# Shaping a nanobody interface against YhbY

The target was the ribosome assembly RNA-binding protein YhbY, from Gammaproteobacteria: MELSERQKRYLRALGHRLQPVVRLGAAGASEAVVQELDRALAHHELLKVKVRAADRRQRDALLARLCEATGAALVLRIGHTALLYRPRPEDPRIKLPPP

The starting binder was a nanobody of 120 residues: QVQLQESGGGLVQPGGSLRLSCAASGSISLNGSAGWYRQDPGKGRELVALILRSDRTYYAGSVKGRFTISRDNAKNTVYLEMSSLKPEDTAVYYCNALNLGSPIIFSLFWGQGTQVTVSS

Computed backbone of the complex, before any changes:
């Protein structure tokens, strides 16, 4: 999904104080981790994940795979923490500003 | 039970080449990202290479420039072409892949592994 810079700024402000609710190990995304993330996104829409990876390239690859698997957008990445967003399809709890 | 089947492993001398293949058994479409991992005894699985649905790729630093991941959607198969092999590449190689159904329903599948041994 594509988010405007305005929408990303809005989501970053909302997510500023969130703590990671899902952790990903260096071995990558297991089926269980992807299912856990899917359930968390359905409940929260906006959440943080923590990714333990050997290096930056591995972290970015794992995050890209998670977003692909769940349909989430990557809003922000700081160190080993990433802010992900996926609205509920039929009544998003978070109301995004216009693009 | 649906499984991915790796093949193409074996014994090779340093500097040699191998091509690993990962094919789905049954009617699964490999329509999402796929990856190759390797595992030494007593260690966790290390991501070696990843190909996304968009065909964008990632490689571990230890294999970049020597390994190439690719896939053939018509054959429902993912490949790892390995060249300039080193003894340090000795490991069991596993593939995994996502089957992307509806946006909410997806499955991650792992293969059983294929041994690669690089030794003189």
């Amino acid at each position: 999904m594509e988010l405007s810079e305005r929408q990303k700024r809005y989501l970053r402000a909302l997510g500023h104080r969130l703590q990671p609710v899902v952790r990903l190990g260096a071995a990558g995304a297991s089926e269980a981790v992807v299912q856990e993330l899917d359930r968390a996104l359905a409940h929260h829409e906006l959440l943080k994940v923590k990714v333990r990876a050997a290096d930056r390239r591995q972290r970015d690859a794992l995050l890209a795979r998670l977003c692909e698997a769940t349909g989430a957008a990557l809003v922000l990445r700081i160190g080993h923490t990433a802010l992900l967003y996926r609205p509920r399809p039929e009544d998003p709890r978070i109301k995004l500003p216009p693009p | 039970q649906v499984q991915l089947q790796e093949s193409g492993g074996g014994l090779v001398q340093p500097g040699g080449s191998l091509r690993l293949s990962c094919a789905a058994s049954g009617s699964i479409s490999l329509n999402g990202s796929a990856g190759w991992y390797r595992q030494d005894p007593g260690k966790g699985r290390e991501l070696v290479a990843l190909i996304l649905r968009s065909d964008r790729t990632y490689y571990a630093g230890s294999v970049k420039g020597r390994f190439t991941i690719s896939r053939d959607n018509a054959k429902n198969t993912v490949y790892l072409e390995m060249s300039s092999l080193k003894p340090e590449d000795t490991a069991v190689y596993y593939c995994n892949a996502l089957n992307l159904g509806s946006p909410i329903i997806f499955s991650l599948f792992w293969g059983q592994g294929t041994q690669v041994t690089v030794s003189s």

The site spanned a target helix carrying Arg57, Ala61, Arg65, Glu68 and Ala69, a second helix carrying Glu31 and Val34, and the loop from Ala26 to Ser30. The nanobody met it with its three complementarity-determining regions (CDRs) and part of its framework. Residues are numbered sequentially along each chain, not by an antibody scheme. Every structure here, and every gain, loss or unchanged result, was computed rather than measured.

Each design was made from, and compared with, the best one so far, called the baseline.

## The binder face over target Arg65

The first design carried p.Leu50Tyr in CDR2, where the leucine had rested against target Ala61 and Arg65. This variant was predicted to bind far less tightly than the baseline and was set aside. It could not be placed reliably on the target, so its contacts were unknown. A plausible reading was that a rigid aromatic ring needed more room than the helix surface allowed.

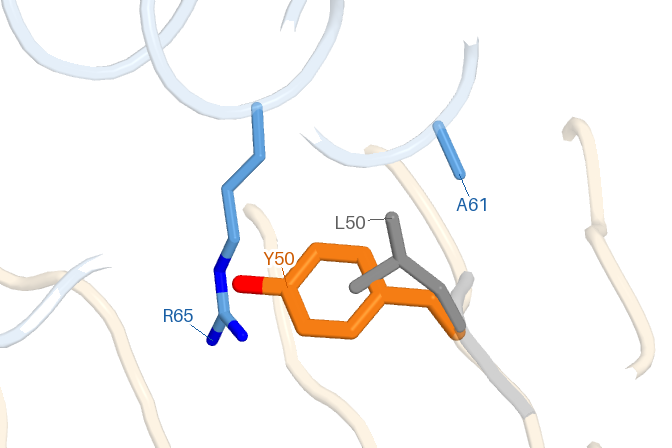
The p.Leu50Tyr variant is overlaid on the earlier pose near target Ala61 and Arg65, with the old side chain gray, the new one orange and target residues blue. The close-ups each come from a single predicted structure, whose polar contacts are dashed; the text follows the consensus of the predictions, so the two can differ.

The next design, p.Leu50Asn, put a polar amide in place of the same leucine over target Ala61 and Arg65. For this substitution, predicted binding was far lower, and Leu50 stayed. No dependable complex emerged. Asparagine is close to leucine in size, so bulk could hardly explain both results. Together they suggested a need for both moderate size and a nonpolar surface.

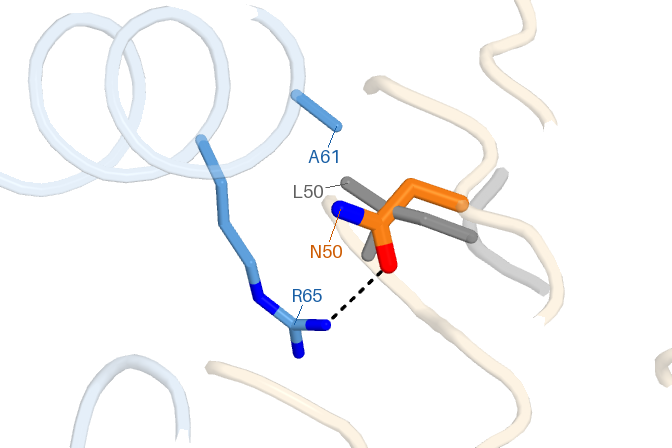
The p.Leu50Asn substitution is shown with target Ala61 and Arg65.

In CDR3, p.Asn96Glu replaced an asparagine that hydrogen-bonded to target Arg65. In the model, this variant engaged the target about as strongly as the baseline did, and it was not adopted. Glu96 formed a salt bridge with the arginine. Elsewhere, binder Leu108 gained a backbone hydrogen bond to target Glu31, while binder Ser33 lost its backbone bond to target Arg65. That loss, or the cost of stripping water from a charge, may have offset the gains.

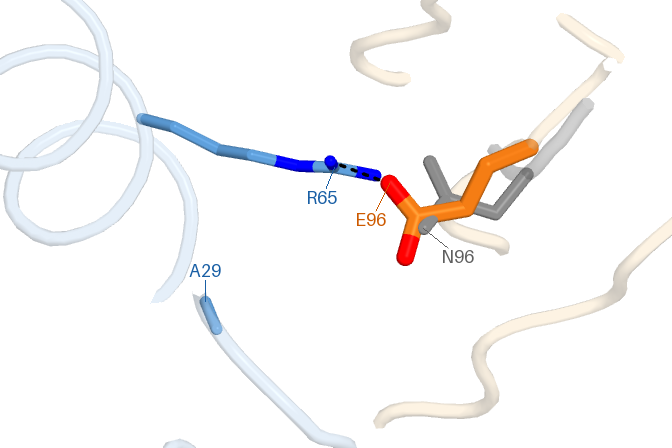
The p.Asn96Glu substitution is shown with target Ala29 and Arg65.

One design combined p.Ser33Phe and p.Pro103Phe. Ser33, in CDR1, had hydrogen-bonded to target Arg65 and Glu68 through both side chain and backbone, whereas Pro103, in CDR3, had no lasting target contact. The pair was expected to bind far less tightly than the baseline and was dropped. Its position on the target was uncertain. Replacing a small hydroxyl-bearing residue with a large ring seemed the likelier cause, although the two effects were not separated.

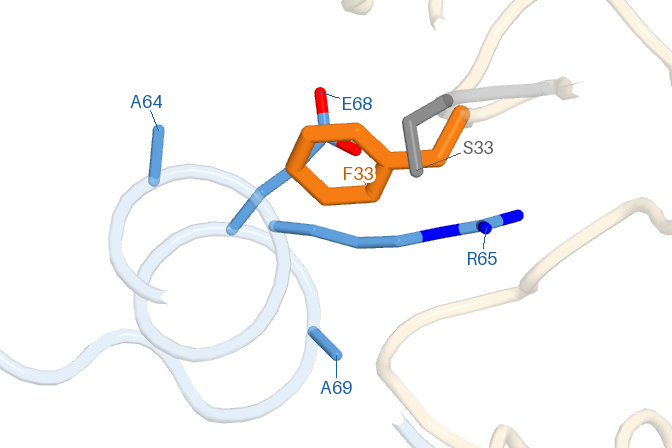
The p.Ser33Phe substitution is overlaid on the earlier pose near target Ala64, Arg65, Glu68 and Ala69.

With p.Asn96Leu, the CDR3 amide bonded to target Arg65 became a hydrocarbon of similar size. Computed binding was far lower, so Asn96 remained. There was no trustworthy arrangement to inspect, but the comparison with glutamate was instructive. Asparagine and glutamate can both accept hydrogen bonds from arginine, and a leucine side chain cannot. The target's charged group may therefore have been covered without being given a partner.

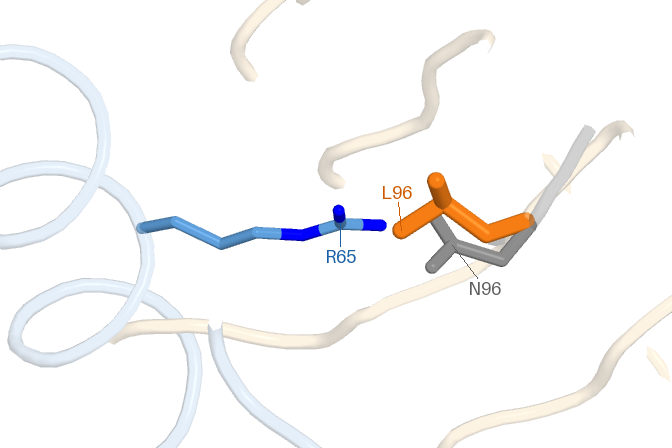
The p.Asn96Leu variant is overlaid on the earlier pose beside target Arg65.

## CDR1 and CDR3 across the helices

Another design paired p.Ser33Tyr with p.Phe106His. It altered the serine bonded to target Arg65 and Glu68, and a CDR3 phenylalanine lying against target Val34 and Ala69. The variant was predicted to engage the target far less strongly than the baseline did and was discarded. No binding geometry could be assigned with confidence. Crowding at binder position 33 would fit both aromatic replacements there, but a polar histidine on a nonpolar patch could also have contributed.

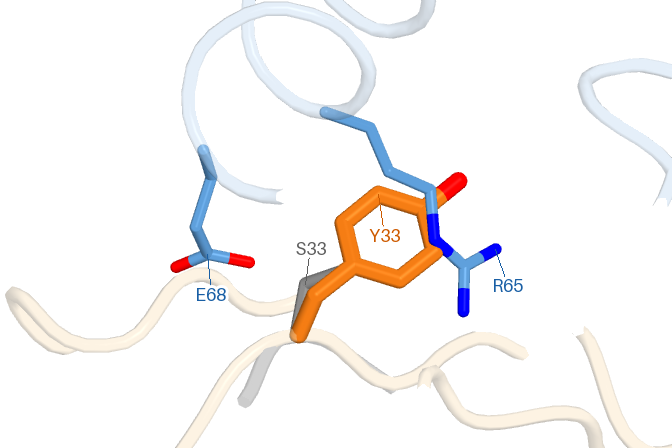
The p.Ser33Tyr substitution is overlaid on the earlier pose near target Arg65 and Glu68.

On its own, p.Phe106Leu exchanged that ring on target Val34 and Ala69 for a branched aliphatic chain. This variant was modelled as binding about as tightly as the baseline, which stayed unchanged. Leu106 kept contact with target Ala69 and touched Thr70 in place of Val34. An aromatic ring was apparently dispensable in this setting when another hydrophobic group covered the patch.

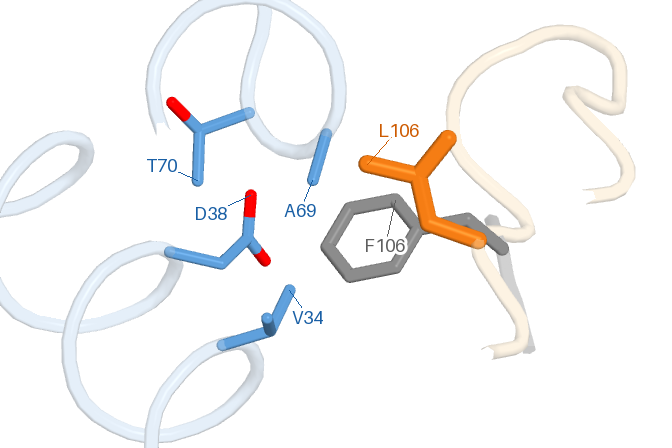
The p.Phe106Leu substitution is shown with target Val34, Asp38, Ala69 and Thr70.

The p.Pro103Leu design changed the CDR3 proline that lacked a regular partner on the target. For this substitution, predicted binding was steady, and the proline was retained. Leucine found no persistent contact either, although binder Ser33 now leaned against target Arg65. Extra hydrophobic surface probably offered little where there was nothing to bury it against.

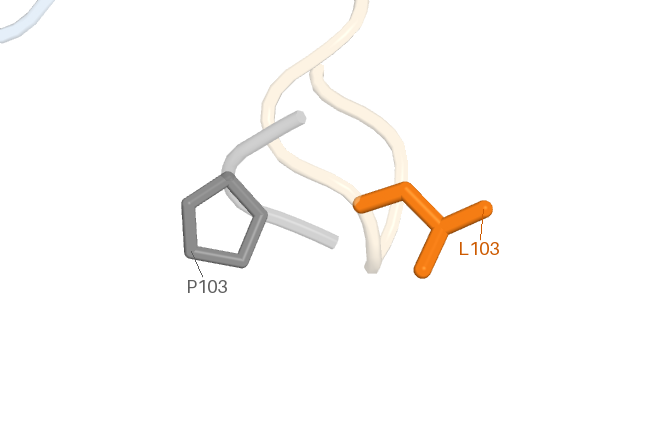
The p.Pro103Leu substitution is shown with the old binder overlaid on the new pose and no target residue close enough to draw.

## Around the target loop and Glu31

The next design combined p.Tyr59Asn and p.Leu98Tyr. Tyr59, in CDR2, had only grazed target Arg57, while Leu98, in CDR3, had sat against target Ala69. In the prediction, this variant engaged the target more strongly than the baseline did, and both substitutions were carried forward.

Asn59 remained at the margin, but Tyr98 hydrogen-bonded to the backbone of target Ala29 and lay along target Arg65. Binder Ser33 and Leu52 also gained packing against that arginine, and binder Tyr37 bonded to the backbone of target Ala27. Tyrosine offers both a flat ring and a hydroxyl, so bridging helix and loop was an attractive explanation, though neither substitution was tested alone.

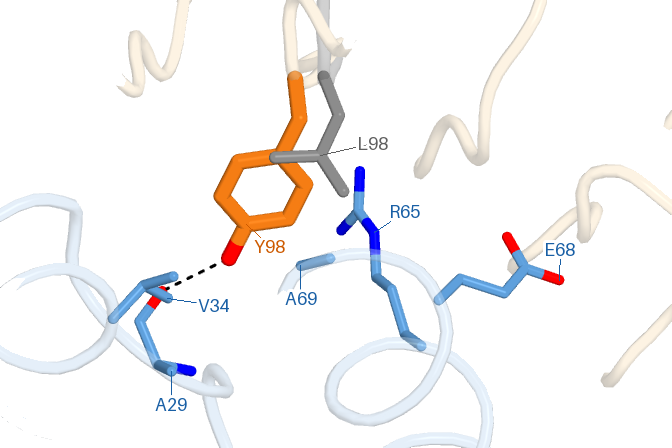
The p.Leu98Tyr substitution is shown with target Ala29, Val34, Arg65, Glu68 and Ala69.

On that background, p.Leu108Glu changed a CDR3 leucine that lightly brushed target Ala29, Ser30 and Glu31. The variant was predicted to bind more tightly and became the baseline. Glu108 itself still made only slight contact, and the differences lay elsewhere. The backbone of binder Leu47 gained hydrogen bonds to the backbone of target Ala26 and to target Gln58. Binder Tyr58 shifted from target Arg57 and Gln58 to Asp60, and binder Tyr37 lost its bond to target Ala27. The binder may have settled differently as a whole, since local contacts did not explain the gain.

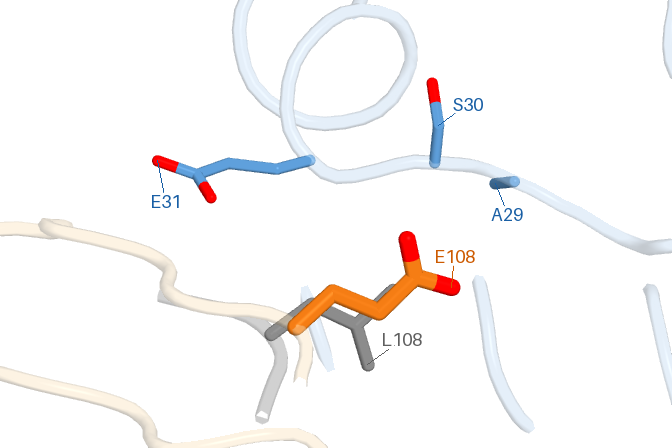
The p.Leu108Glu substitution is shown with target Ala29, Ser30 and Glu31.

Next, p.Phe106Tyr added a hydroxyl to the binder ring that by then rested on target Glu31 and Val34. For this design, computed binding was lower, and Phe106 stayed. Tyr106 lay against target Ala69 instead. Binder Ala60 gained contact with target Gln58, and binder Glu108 a backbone bond to target Glu31, but the backbone link between binder Leu47 and target Ala26 disappeared. Accommodating the hydroxyl may have disturbed the fit along the target loop.

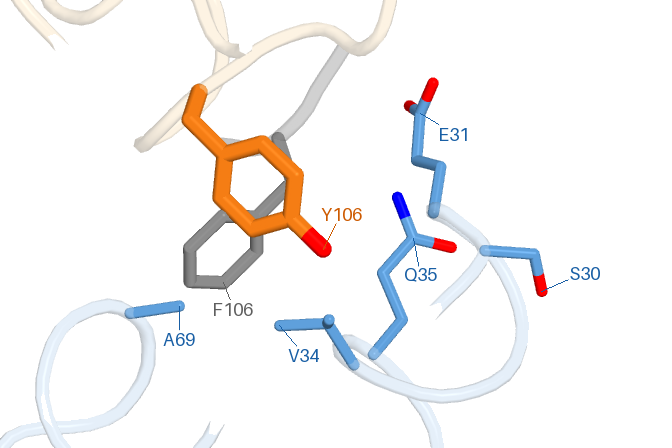
The p.Phe106Tyr substitution is shown with target Ser30, Glu31, Val34, Gln35 and Ala69.

## CDR residues at the margins of the site

In CDR1, p.Ala34Val enlarged a binder alanine that scarcely reached target Arg65. The modelled variant engaged the target more strongly than the baseline did and replaced it. The valine hardly touched the arginine either, but the backbones of binder Asn96 and Glu108 gained hydrogen bonds to target Arg65 and Glu31, respectively. The benefit was probably indirect, with the branched side chain perhaps bracing neighbouring parts of the nanobody.

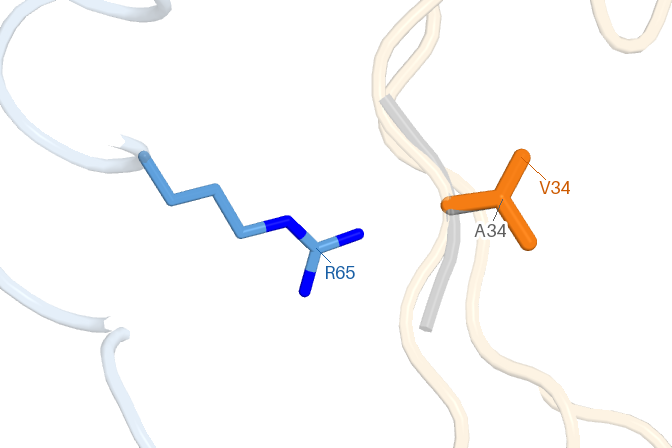
The p.Ala34Val substitution is shown with target Arg65.

The p.Ser107Leu design altered a CDR3 serine in glancing contact with target Glu31. It was expected to bind about as tightly as the baseline and was not kept. Leucine likewise only skimmed the glutamate. As at binder position 103, the side chain seemed too peripheral for added bulk to matter.

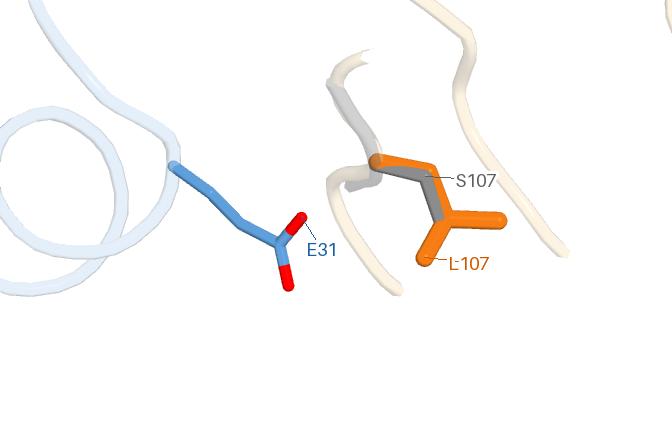
The p.Ser107Leu substitution is shown with target Glu31.

Another design joined p.Asn59Tyr, which restored the original residue, with p.Phe106Tyr. Binder Asn59 had just reached target Arg57 and Gln58, and Phe106 had covered target Glu31 and Val34. For this pair, predicted binding was lower, and neither substitution was retained.

Tyr59 grazed target Arg57, while Tyr106 kept the ring's contacts and bonded to the backbone of target Ala29. Binder Tyr37 regained its bond to target Ala27, and binder Ile104 met target Thr70. However, binder Arg45 and Leu47 lost their backbone pairings with target Ala27 and Ala26, and Leu47 left target Ala61. Both Tyr106 designs thus lost the link to target Ala26, suggesting a shared cause, although a contribution from position 59 remained possible.

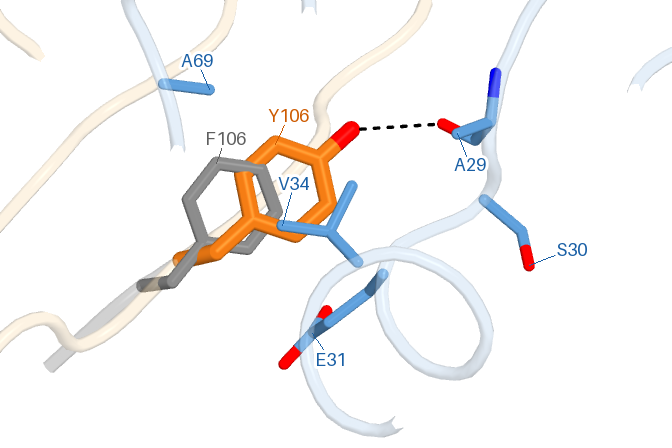
The p.Phe106Tyr substitution is shown with target Ala29, Ser30, Glu31, Val34 and Ala69.

## CDR2 beside target Glu68

With p.Leu52Arg, a positive side chain replaced a leucine nestled against target Ala64, Arg65 and Glu68. The variant was predicted to engage the target far less strongly than the baseline did, so Leu52 stayed. No reliable complex was obtained. Although the target glutamate offered an opposite charge, lost nonpolar packing and repulsion from target Arg65 may have outweighed any attraction.

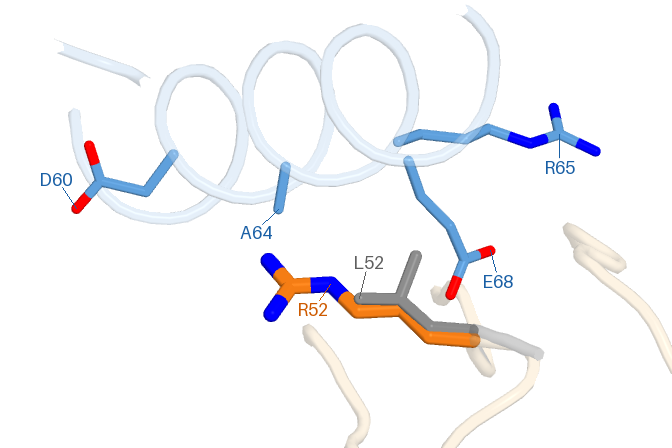
The p.Leu52Arg variant is overlaid on the earlier pose near target Asp60, Ala64, Arg65 and Glu68.

The neighbouring p.Arg53Tyr replaced a binder arginine that lay against target Glu68 and hydrogen-bonded to it through the backbone. This variant was computed to bind far less tightly than the baseline and was set aside. Its placement was unresolved. Tyrosine could in principle keep a backbone bond, so the loss may have reflected the missing positive charge or a ring that distorted the loop.

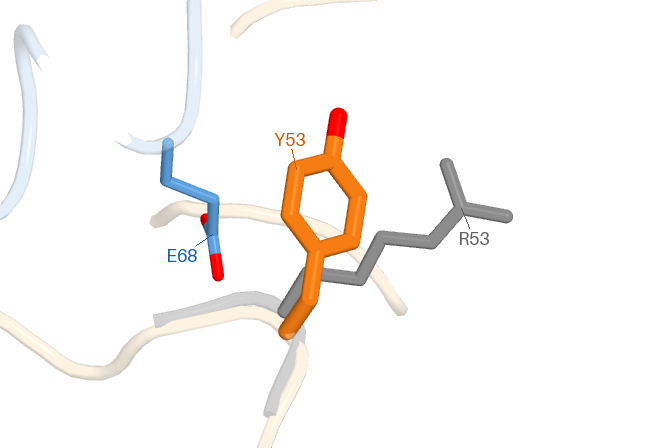
The p.Arg53Tyr variant is overlaid on the earlier pose beside target Glu68.

## The whole interface

The best design carried p.Ala34Val, p.Tyr59Asn, p.Leu98Tyr and p.Leu108Glu. It was predicted to bind far more tightly than the starting nanobody, and its interface was modelled with confidence.

Its sequence was: QVQLQESGGGLVQPGGSLRLSCAASGSISLNGSVGWYRQDPGKGRELVALILRSDRTYNAGSVKGRFTISRDNAKNTVYLEMSSLKPEDTAVYYCNAYNLGSPIIFSEFWGQGTQVTVSS

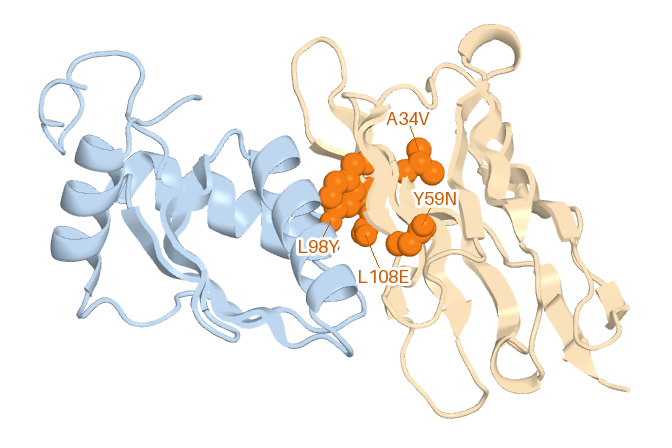
The final complex is shown with the target pale blue, the binder pale orange and the side chains that differ from the start as orange spheres.

The predictions favored a binder organized around target Arg65, with hydrogen bonds from binder Ser33, Tyr37 and Asn96. Position 96 appeared to need an acceptor, either asparagine or glutamate, and position 33 probably a small polar residue. Around them, leucines at binder positions 50 and 52 covered the helix, while Arg53 faced target Glu68.

Toward the target loop, the favored binder had Tyr98, introduced together with Asn59, and a nonpolar residue at 106, and it kept the backbone pairings of framework Arg45 and Leu47. Binder Val34 and Glu108 seemed to help indirectly, although Glu108 also contacted target Ser30 and Glu31 in the final model. Leucine at binder position 103 or 107 added nothing evident.

The predictions argued against tyrosine or asparagine at binder position 50, arginine at 52, tyrosine at 53 or 106, and leucine at 96. Large rings at 33 also looked best avoided, though that evidence came only from paired substitutions.